Substitutions in a nanobody against a Gemmatimonas protein

The target is a carboxypeptidase regulatory-like domain-containing protein from Gemmatimonas, possibly represented here by a single domain. Its site spans several strands and neighbouring loops, and is rich in glycine, proline and hydrophobic residues. The binder is a nanobody, numbered sequentially along its chain. All structures and binding outcomes described here are computed rather than measured.

Target sequence: MSATDSSGGSQDYFARIRGTVTRADGASTARAGIGVSCTGSDDQPFGVTADADANGRFEVDLNIPPVFRPLEGPVFACRVLTPYNGLPLVEKTVVIPVGTGTRPVTEVALVIP

Starting nanobody: QVQLQESGGGLVQAGGSLRLSCAVSGITSSISMLYWYRQAPGKQRELVAIIIGRDNTSYADSAKGRFTISRDNTKNTVYLQMDNLKPEDTAVYYCNAETFFASYWGQGTQVTVSS

The two are predicted to dock like this:
């Protein structure tokens, strides 16, 4: 029947978020916990975590199964957060592009005041 | 289907203690982030405590030194130990769990601290 039957929703999406967490007072952020909470067009958040290294750098790969539907782009909206300095959480919202044969990288910097 | 059920709330005198539990059932994936929120009448919901991964915890200033979040992964349960309770801690307390597949909320448990 239809020649327009899409198979795009059956494939994984790939992305990487990386960045830094730093303190305004210059103190170490080694092993600071980083949370990443993302949503797409279905408004169903999913979450992953990472730890900052000795230099306050972190990286997380996102291998996103097709049950999570992206926003147009295709992109996901992600909260990148750390409880390291207590509440309120230090966080940023970023829009991350995703790929199906590539792994786009989004840079983010968290600064603990 | 995933369900979160808070328990352990109630009426307590100032200076007393309560232990809230949030039992997570029907889940098939690891819980990445666990939160306790509270909402007092006429106020916005506020984050009280968070645990990320195994042991990265943080607390609101109003809760530090009095409240402790913990998790028991063998029971899929998160706890909030609340000590030295004050009337301003009166609120409905909600747990929130995030997994790789979704975020889930409980229905809340009432904590009332009388002076």
């Amino acid at each position: 029947m239809s020649a327009t039957d899409s198979s795009g929703g059956s494939q994984d999406y790939f992305a990487r978020i990386r960045g830094t967490v730093t303190r305004a007072d210059g103190a170490s952020t080694a092993r600071a916990g980083i949370g990443v909470s993302c949503t797409g067009s279905d408004d169903q958040p999913f979450g992953v975590t990472a730890d900052a290294d000795a230099n306050g750098r972190f990286e997380v790969d996102l291998n996103i199964p097709p049950v999570f539907r992206p926003l147009e782009g295709p992109v996901f909206a992600c909260r990148v957060l750390t409880p390291y300095n207590g509440l309120p959480l230090v966080e940023k919202t970023v829009v991350i592009p995703v790929g199906t044969g590539t792994r786009p990288v989004t840079e983010v910097a968290l600064v603990i005041p | 289907q995933v369900q979160l059920q808070e328990s352990g709330g109630g009426l307590v005198q100032a200076g007393g203690s309560l232990r809230l539990s949030c039992a997570v059932s029907g889940i098939t994936s690891s819980i990445s982030m666990l939160y306790w929120y509270r909402q007092a009448p006429g106020k916005q919901r506020e984050l009280v405590a968070i645990i990320i991964g195994r042991d990265n915890t943080s607390y609101a200033d109003s809760a530090k030194g009095r409240f402790t979040i913990s998790r028991d992964n063998t029971k899929n349960t998160v706890y909030l130990q609340m000590d030295n309770l004050k009337p301003e801690d009166t609120a409905v307390y909600y747990c929130n769990a995030e997994t790789f597949f979704a975020s889930y909320w409980g229905q809340g448990t009432q904590v009332t601290v009388s002076s």

Each trial alters the running best, initially this nanobody, and is compared with it.

The first trial is Y35L/S103D. Tyr35, in CDR1, grazes target Arg79 and Leu81, while Ser103, in CDR3, rests against target Pro45. Predicted binding is weaker, and the variant has no reliable pose. Losing the aromatic ring or placing a charge beside proline could be responsible.

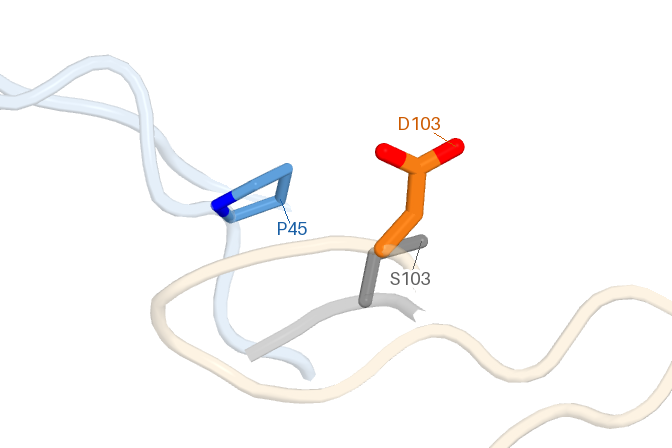
S103D overlaid on the earlier pose near Pro45, with the old side chain gray, the new one orange and target residues blue. Only one of the repeated predictions is pictured each time, with dashes for its possible hydrogen bonds; the text goes by what most predictions agree on, which may be fewer bonds.

In I50E/F101A, Ile50 of CDR2 starts against target Leu89, and Phe101 of CDR3 against target Phe68. The modelled interaction gets much weaker. No dependable pose emerges, but both substitutions remove hydrophobic surface, and glutamate probably makes a poor partner for leucine.

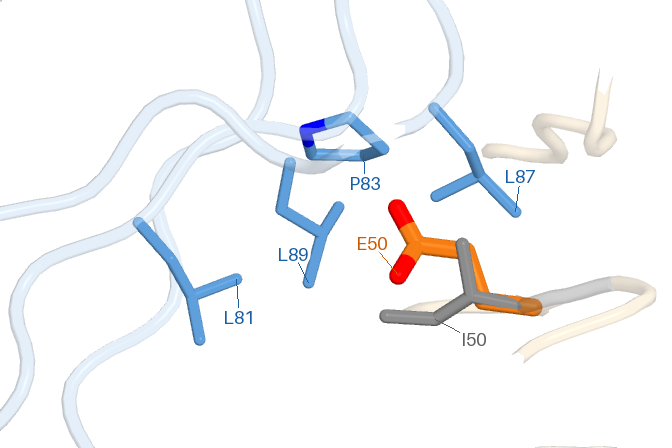
I50E overlaid on the earlier pose near target Leu81, Pro83, Leu87 and Leu89.

Y35I changes only the tyrosine that brushes target Arg79 and Leu81. The variant is less likely to bind, by the model, and its placement is uncertain. Such light contacts hardly explain the loss; the ring may also support the surrounding binder side chains.

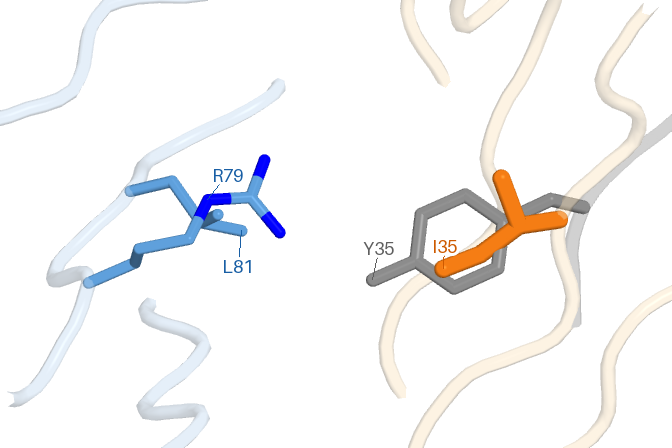
Y35I beside target Arg79 and Leu81.

A102V alters a CDR3 alanine whose backbone hydrogen-bonds to that of target Pro45. Predicted binding is essentially unchanged, and the starting design remains the running best. Valine loses the bond and only skims target Gln44 and Pro45, suggesting that this bond is dispensable.

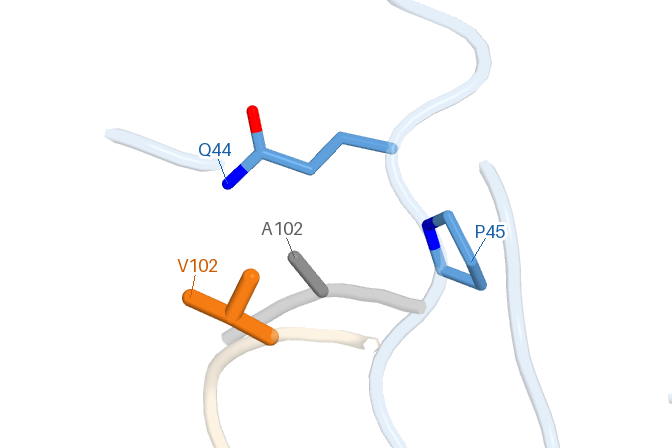
A102V beside target Gln44 and Pro45.

S32A/I52T/E98K spans all three CDRs. Ser32 hydrogen-bonds to the backbone of target Gly47, Ile52 lies against target Pro83, and Glu98 hydrogen-bonds to target Ser37. By the model, binding is far less likely, with no trustworthy pose. The lost hydroxyl, the more polar partner for proline and the reversed charge could each contribute.

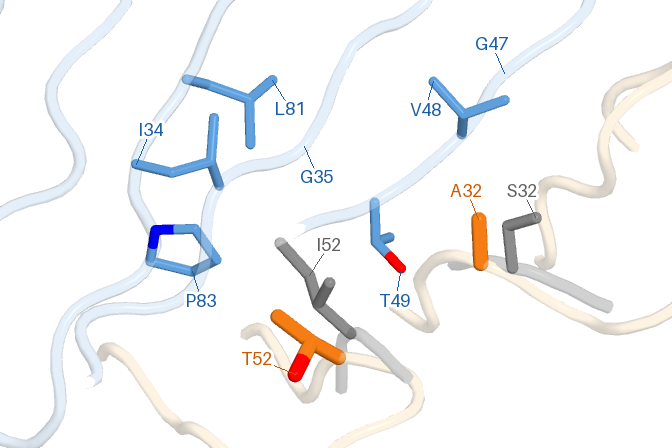
I52T and S32A near target Gly35, Gly47, Val48 and Pro83.

Y35G/S58R combines the tyrosine near target Arg79 and Leu81 with Ser58 of CDR2, which nestles against target Pro83 and Gly86 and hydrogen-bonds to their backbones. Predicted binding is much weaker, and the pose is unresolved. Arginine may be too long for this close approach, although the missing ring could also matter.

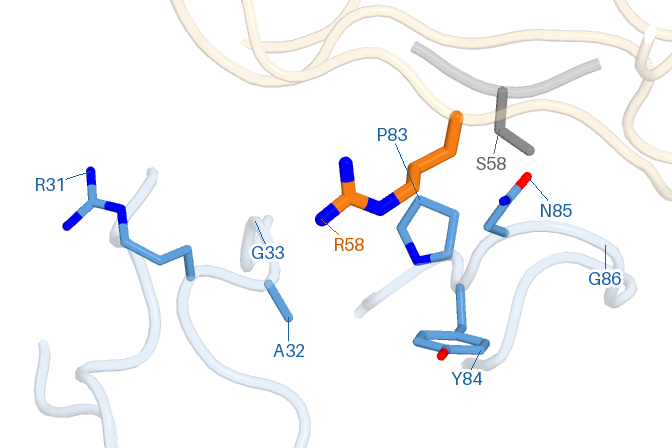
S58R near target Pro83, Tyr84, Asn85 and Gly86.

S58I replaces just that serine, the hydrogen-bonding partner of target Pro83 and Gly86. The modelled interaction gets far weaker, leaving no credible pose. Isoleucine is branched and has no hydroxyl, so the exposed backbone of this target loop seems to need a small polar partner.

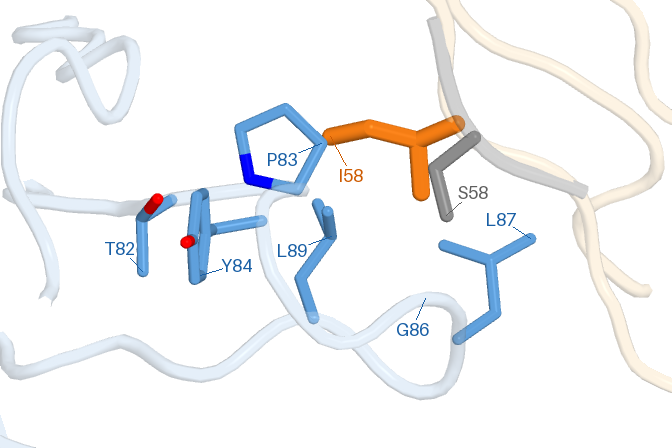
S58I overlaid on the earlier pose near target Pro83, Tyr84 and Gly86.

Y35A trims the side chain touching target Arg79 and Leu81 to a methyl group. Predicted binding is weaker, without a settled pose. Since both alanine and isoleucine fall short, the position probably benefits from tyrosine's ring or hydroxyl, beyond simple hydrophobicity.

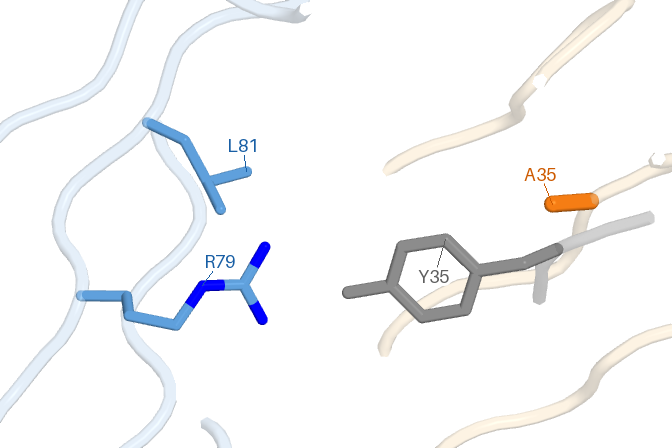
Y35A beside target Arg79 and Leu81.

E98N/F101L/A102L is confined to CDR3, where Glu98 bonds to target Ser37, Phe101 meets target Phe68, and the Ala102 backbone bonds to target Pro45. The design is much less likely to bind, by the model, and cannot be placed reliably. Asparagine may not reach the serine, and the leucines may reshape the loop.

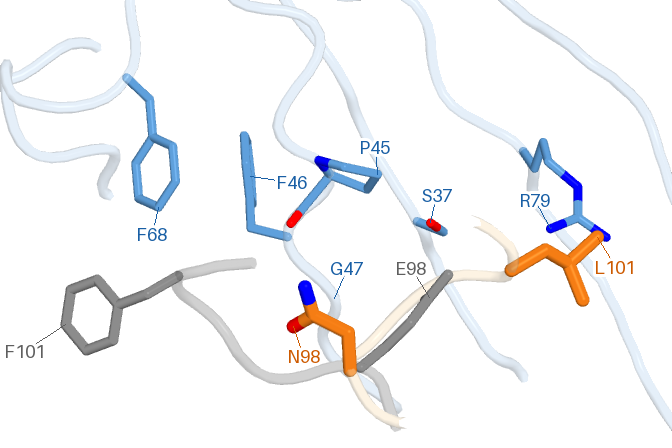
F101L and E98N overlaid on the earlier pose near target Ser37, Phe46 and Phe68.

E98A changes only the glutamate that hydrogen-bonds to target Ser37. The modelled interaction gets weaker and the pose becomes uncertain. An alanine side chain cannot accept a hydrogen bond, so the carboxylate likely helps secure CDR3 against this strand.

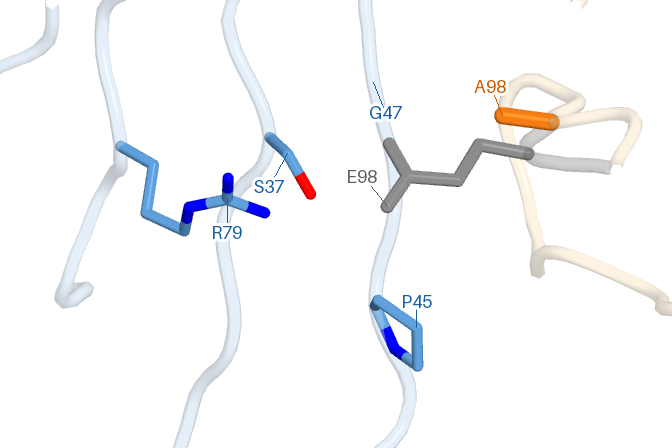
E98A near target Ser37, Pro45, Gly47 and Arg79.

Y35N/F101G/S103Y replaces the residues touching target Arg79 and Leu81, Phe68, and Pro45, respectively. Predicted binding is weaker, and no convincing pose is found. This fits the earlier cost of removing Tyr35, though the effects of the CDR3 substitutions cannot be separated from it.

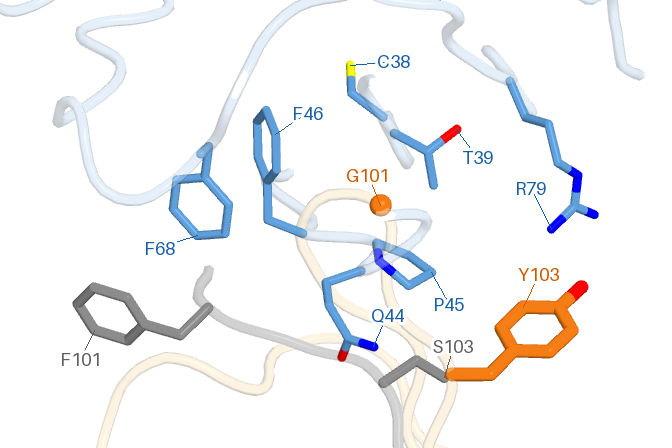
S103Y and F101G overlaid on the earlier pose near target Pro45, Phe46 and Phe68.

In N56D/F100R, Asn56 of CDR2 touches target Gly33 and hydrogen-bonds to its backbone, while Phe100 of CDR3 lies against target Phe46, Val48, Asn63 and Pro65. The modelled interaction gets much stronger, and this variant becomes the running best. Asp56 keeps the Gly33 contacts, despite the like charge of nearby target Asp51. Arg100 gives up the ring's packing and forms a backbone-to-backbone hydrogen bond with target Gly47. Elsewhere, binder Ile52 gains target Gly35 and Leu81, and binder Ser58 gains target Leu87, while binder Phe101 leaves target Phe68. The nanobody may be seating more closely along the strands, but neither substitution can be credited alone.

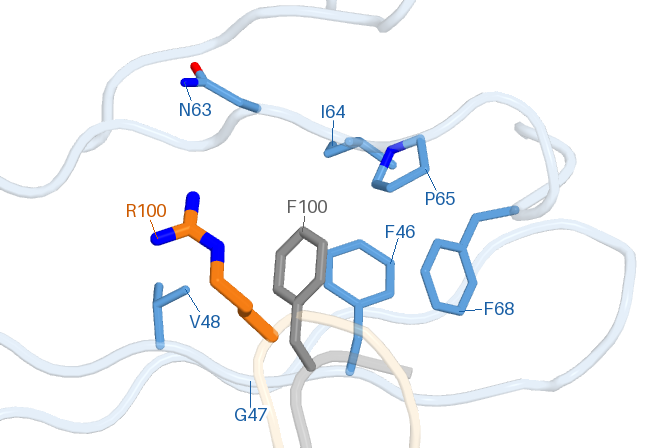
F100R near target Phe46, Gly47, Val48, Asn63 and Pro65.

D56N/A102Y restores asparagine where Asp56 bonds to target Gly33, and enlarges Ala102, which now just brushes target Pro45, Phe46 and Phe68. The variant is less likely to bind, by the model. Asn56 retains the Gly33 contacts, Tyr102 makes only glancing ones, and binder Ser58 loses its hydrogen bond to target Pro83. Relieving the charge repulsion apparently does not compensate for that loss or for the added bulk in CDR3.

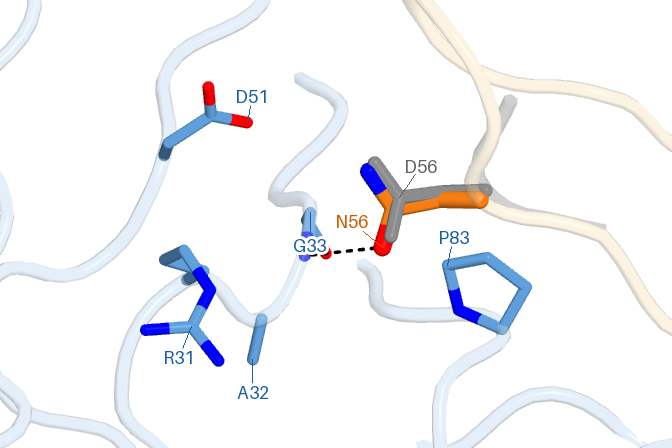
D56N near target Gly33, Asp51 and Pro83.

S32F/S58I replaces Ser32, which bonds to target Gly47 and touches Val48, and Ser58, which bonds to target Pro83 and Gly86 and touches Leu87. Predicted binding is far weaker. The pose shifts, putting Phe32 against target Thr39 and Pro45, and Ile58 against target Ile34 and Pro83. Binder Met33, Leu47 and Ile52 lose their respective contacts with target Gly47, Leu87 and Thr49. The hydroxyls probably hold the nanobody in register, a role that hydrophobic packing does not replace.

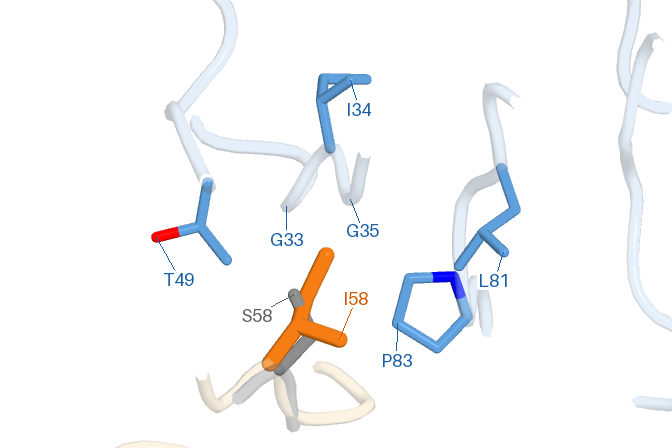
S58I near target Ile34, Leu81 and Pro83, with the old binder overlaid on the new pose.

M33D/D56I/E98S alters Met33 of CDR1, which covers target Gly35, Ser37 and Gly47, along with Asp56 and Glu98, which bond to target Gly33 and Ser37. The modelled interaction gets much weaker, with no reliable pose. Plausible causes include burying a charge against the flat, glycine-rich strands and losing those hydrogen bonds.

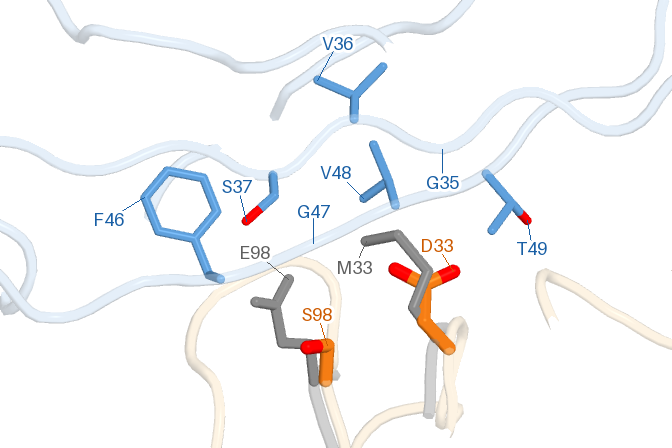
M33D and E98S overlaid on the earlier pose near target Gly35, Ser37 and Gly47.

A102G removes the methyl group of the alanine lying lightly against target Pro45, Phe46 and Phe68. Predicted binding is stronger, and the substitution is carried forward. Glycine keeps the same faint contacts, but binder Glu98 now presses against target Ser37 and Phe46 and hydrogen-bonds to the Gly47 backbone. Glycine's conformational freedom probably lets CDR3 settle closer, whereas valine offered no benefit.

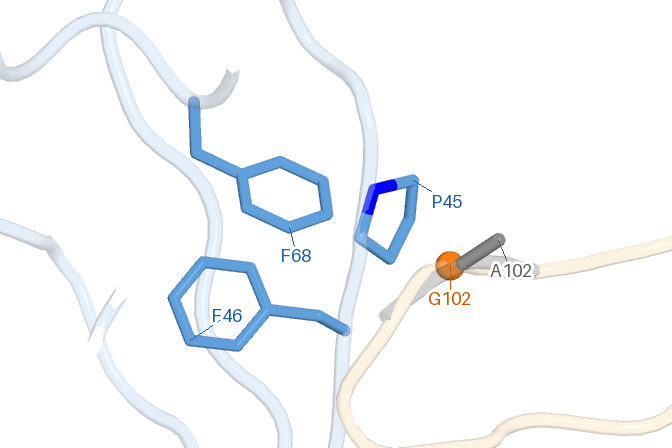
A102G beside target Pro45, Phe46 and Phe68.

In I52V/D56G/F101M, Ile52 starts against target Gly35, Thr49, Leu81 and Pro83, Asp56 bonds to target Gly33, and Phe101 now rests on target Pro65. The variant is more likely to bind, by the model, and becomes the running best. Val52 keeps only Pro83, Gly56 grazes that same proline, and Met101 retains Pro65, while binder Met33 gains target Leu81. Smaller CDR2 side chains may allow a closer fit, and the repulsion from target Asp51 is gone, but the individual contributions are unknown.

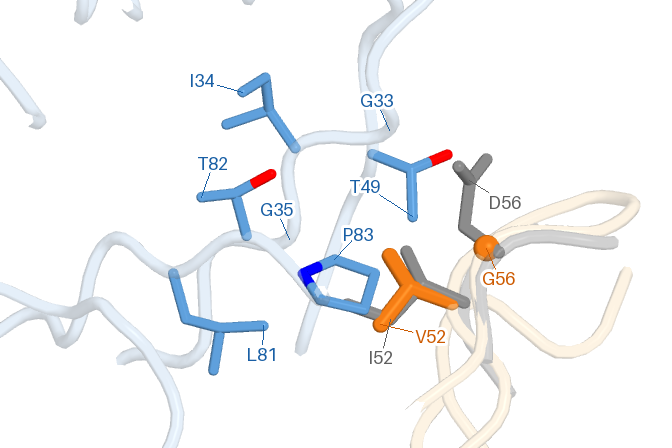
I52V and D56G near target Gly33, Gly35, Leu81 and Pro83.

This last variant is the best overall and carries I52V/N56G/F100R/F101M/A102G relative to the start. Its predicted binding is much stronger than that of the starting nanobody, and its interface is modelled with confidence.

Final nanobody: QVQLQESGGGLVQAGGSLRLSCAVSGITSSISMLYWYRQAPGKQRELVAIIVGRDGTSYADSAKGRFTISRDNTKNTVYLQMDNLKPEDTAVYYCNAETRMGSYWGQGTQVTVSS

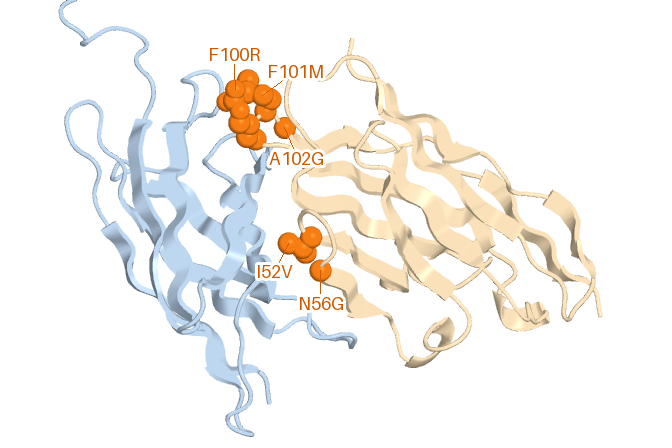
The final complex, with the target pale blue, the binder pale orange and side chains that differ from the start as orange spheres.

The predictions favor a binder that hydrogen-bonds to the target's exposed backbone in two regions. At target Gly47, the partners are binder Ser32 and the backbones of Thr99 and Arg100, with the Ser103 backbone meeting target Pro45 nearby. Along the target loop from Tyr84 to Leu87, they are binder Ser58 and the backbones of Thr57 and Tyr59. Hydrophobic side chains complete the interface: binder Met33 lies over the strands, while framework Leu47, Ile50, Val52 and Met101 meet target Leu87, Leu89, Pro83 and Pro65, respectively.

Single substitutions support tyrosine at binder position 35, a small polar serine at 58, glutamate at 98 to reach target Ser37, and flexible glycine at 102. Val52, Gly56, Arg100 and Met101 are favored only as parts of combinations. The predictions argue against enlarging Ser58 or removing the Tyr35 ring or the Glu98 carboxylate and, less certainly, against bulk at position 32 or acidic side chains at 33 and 50.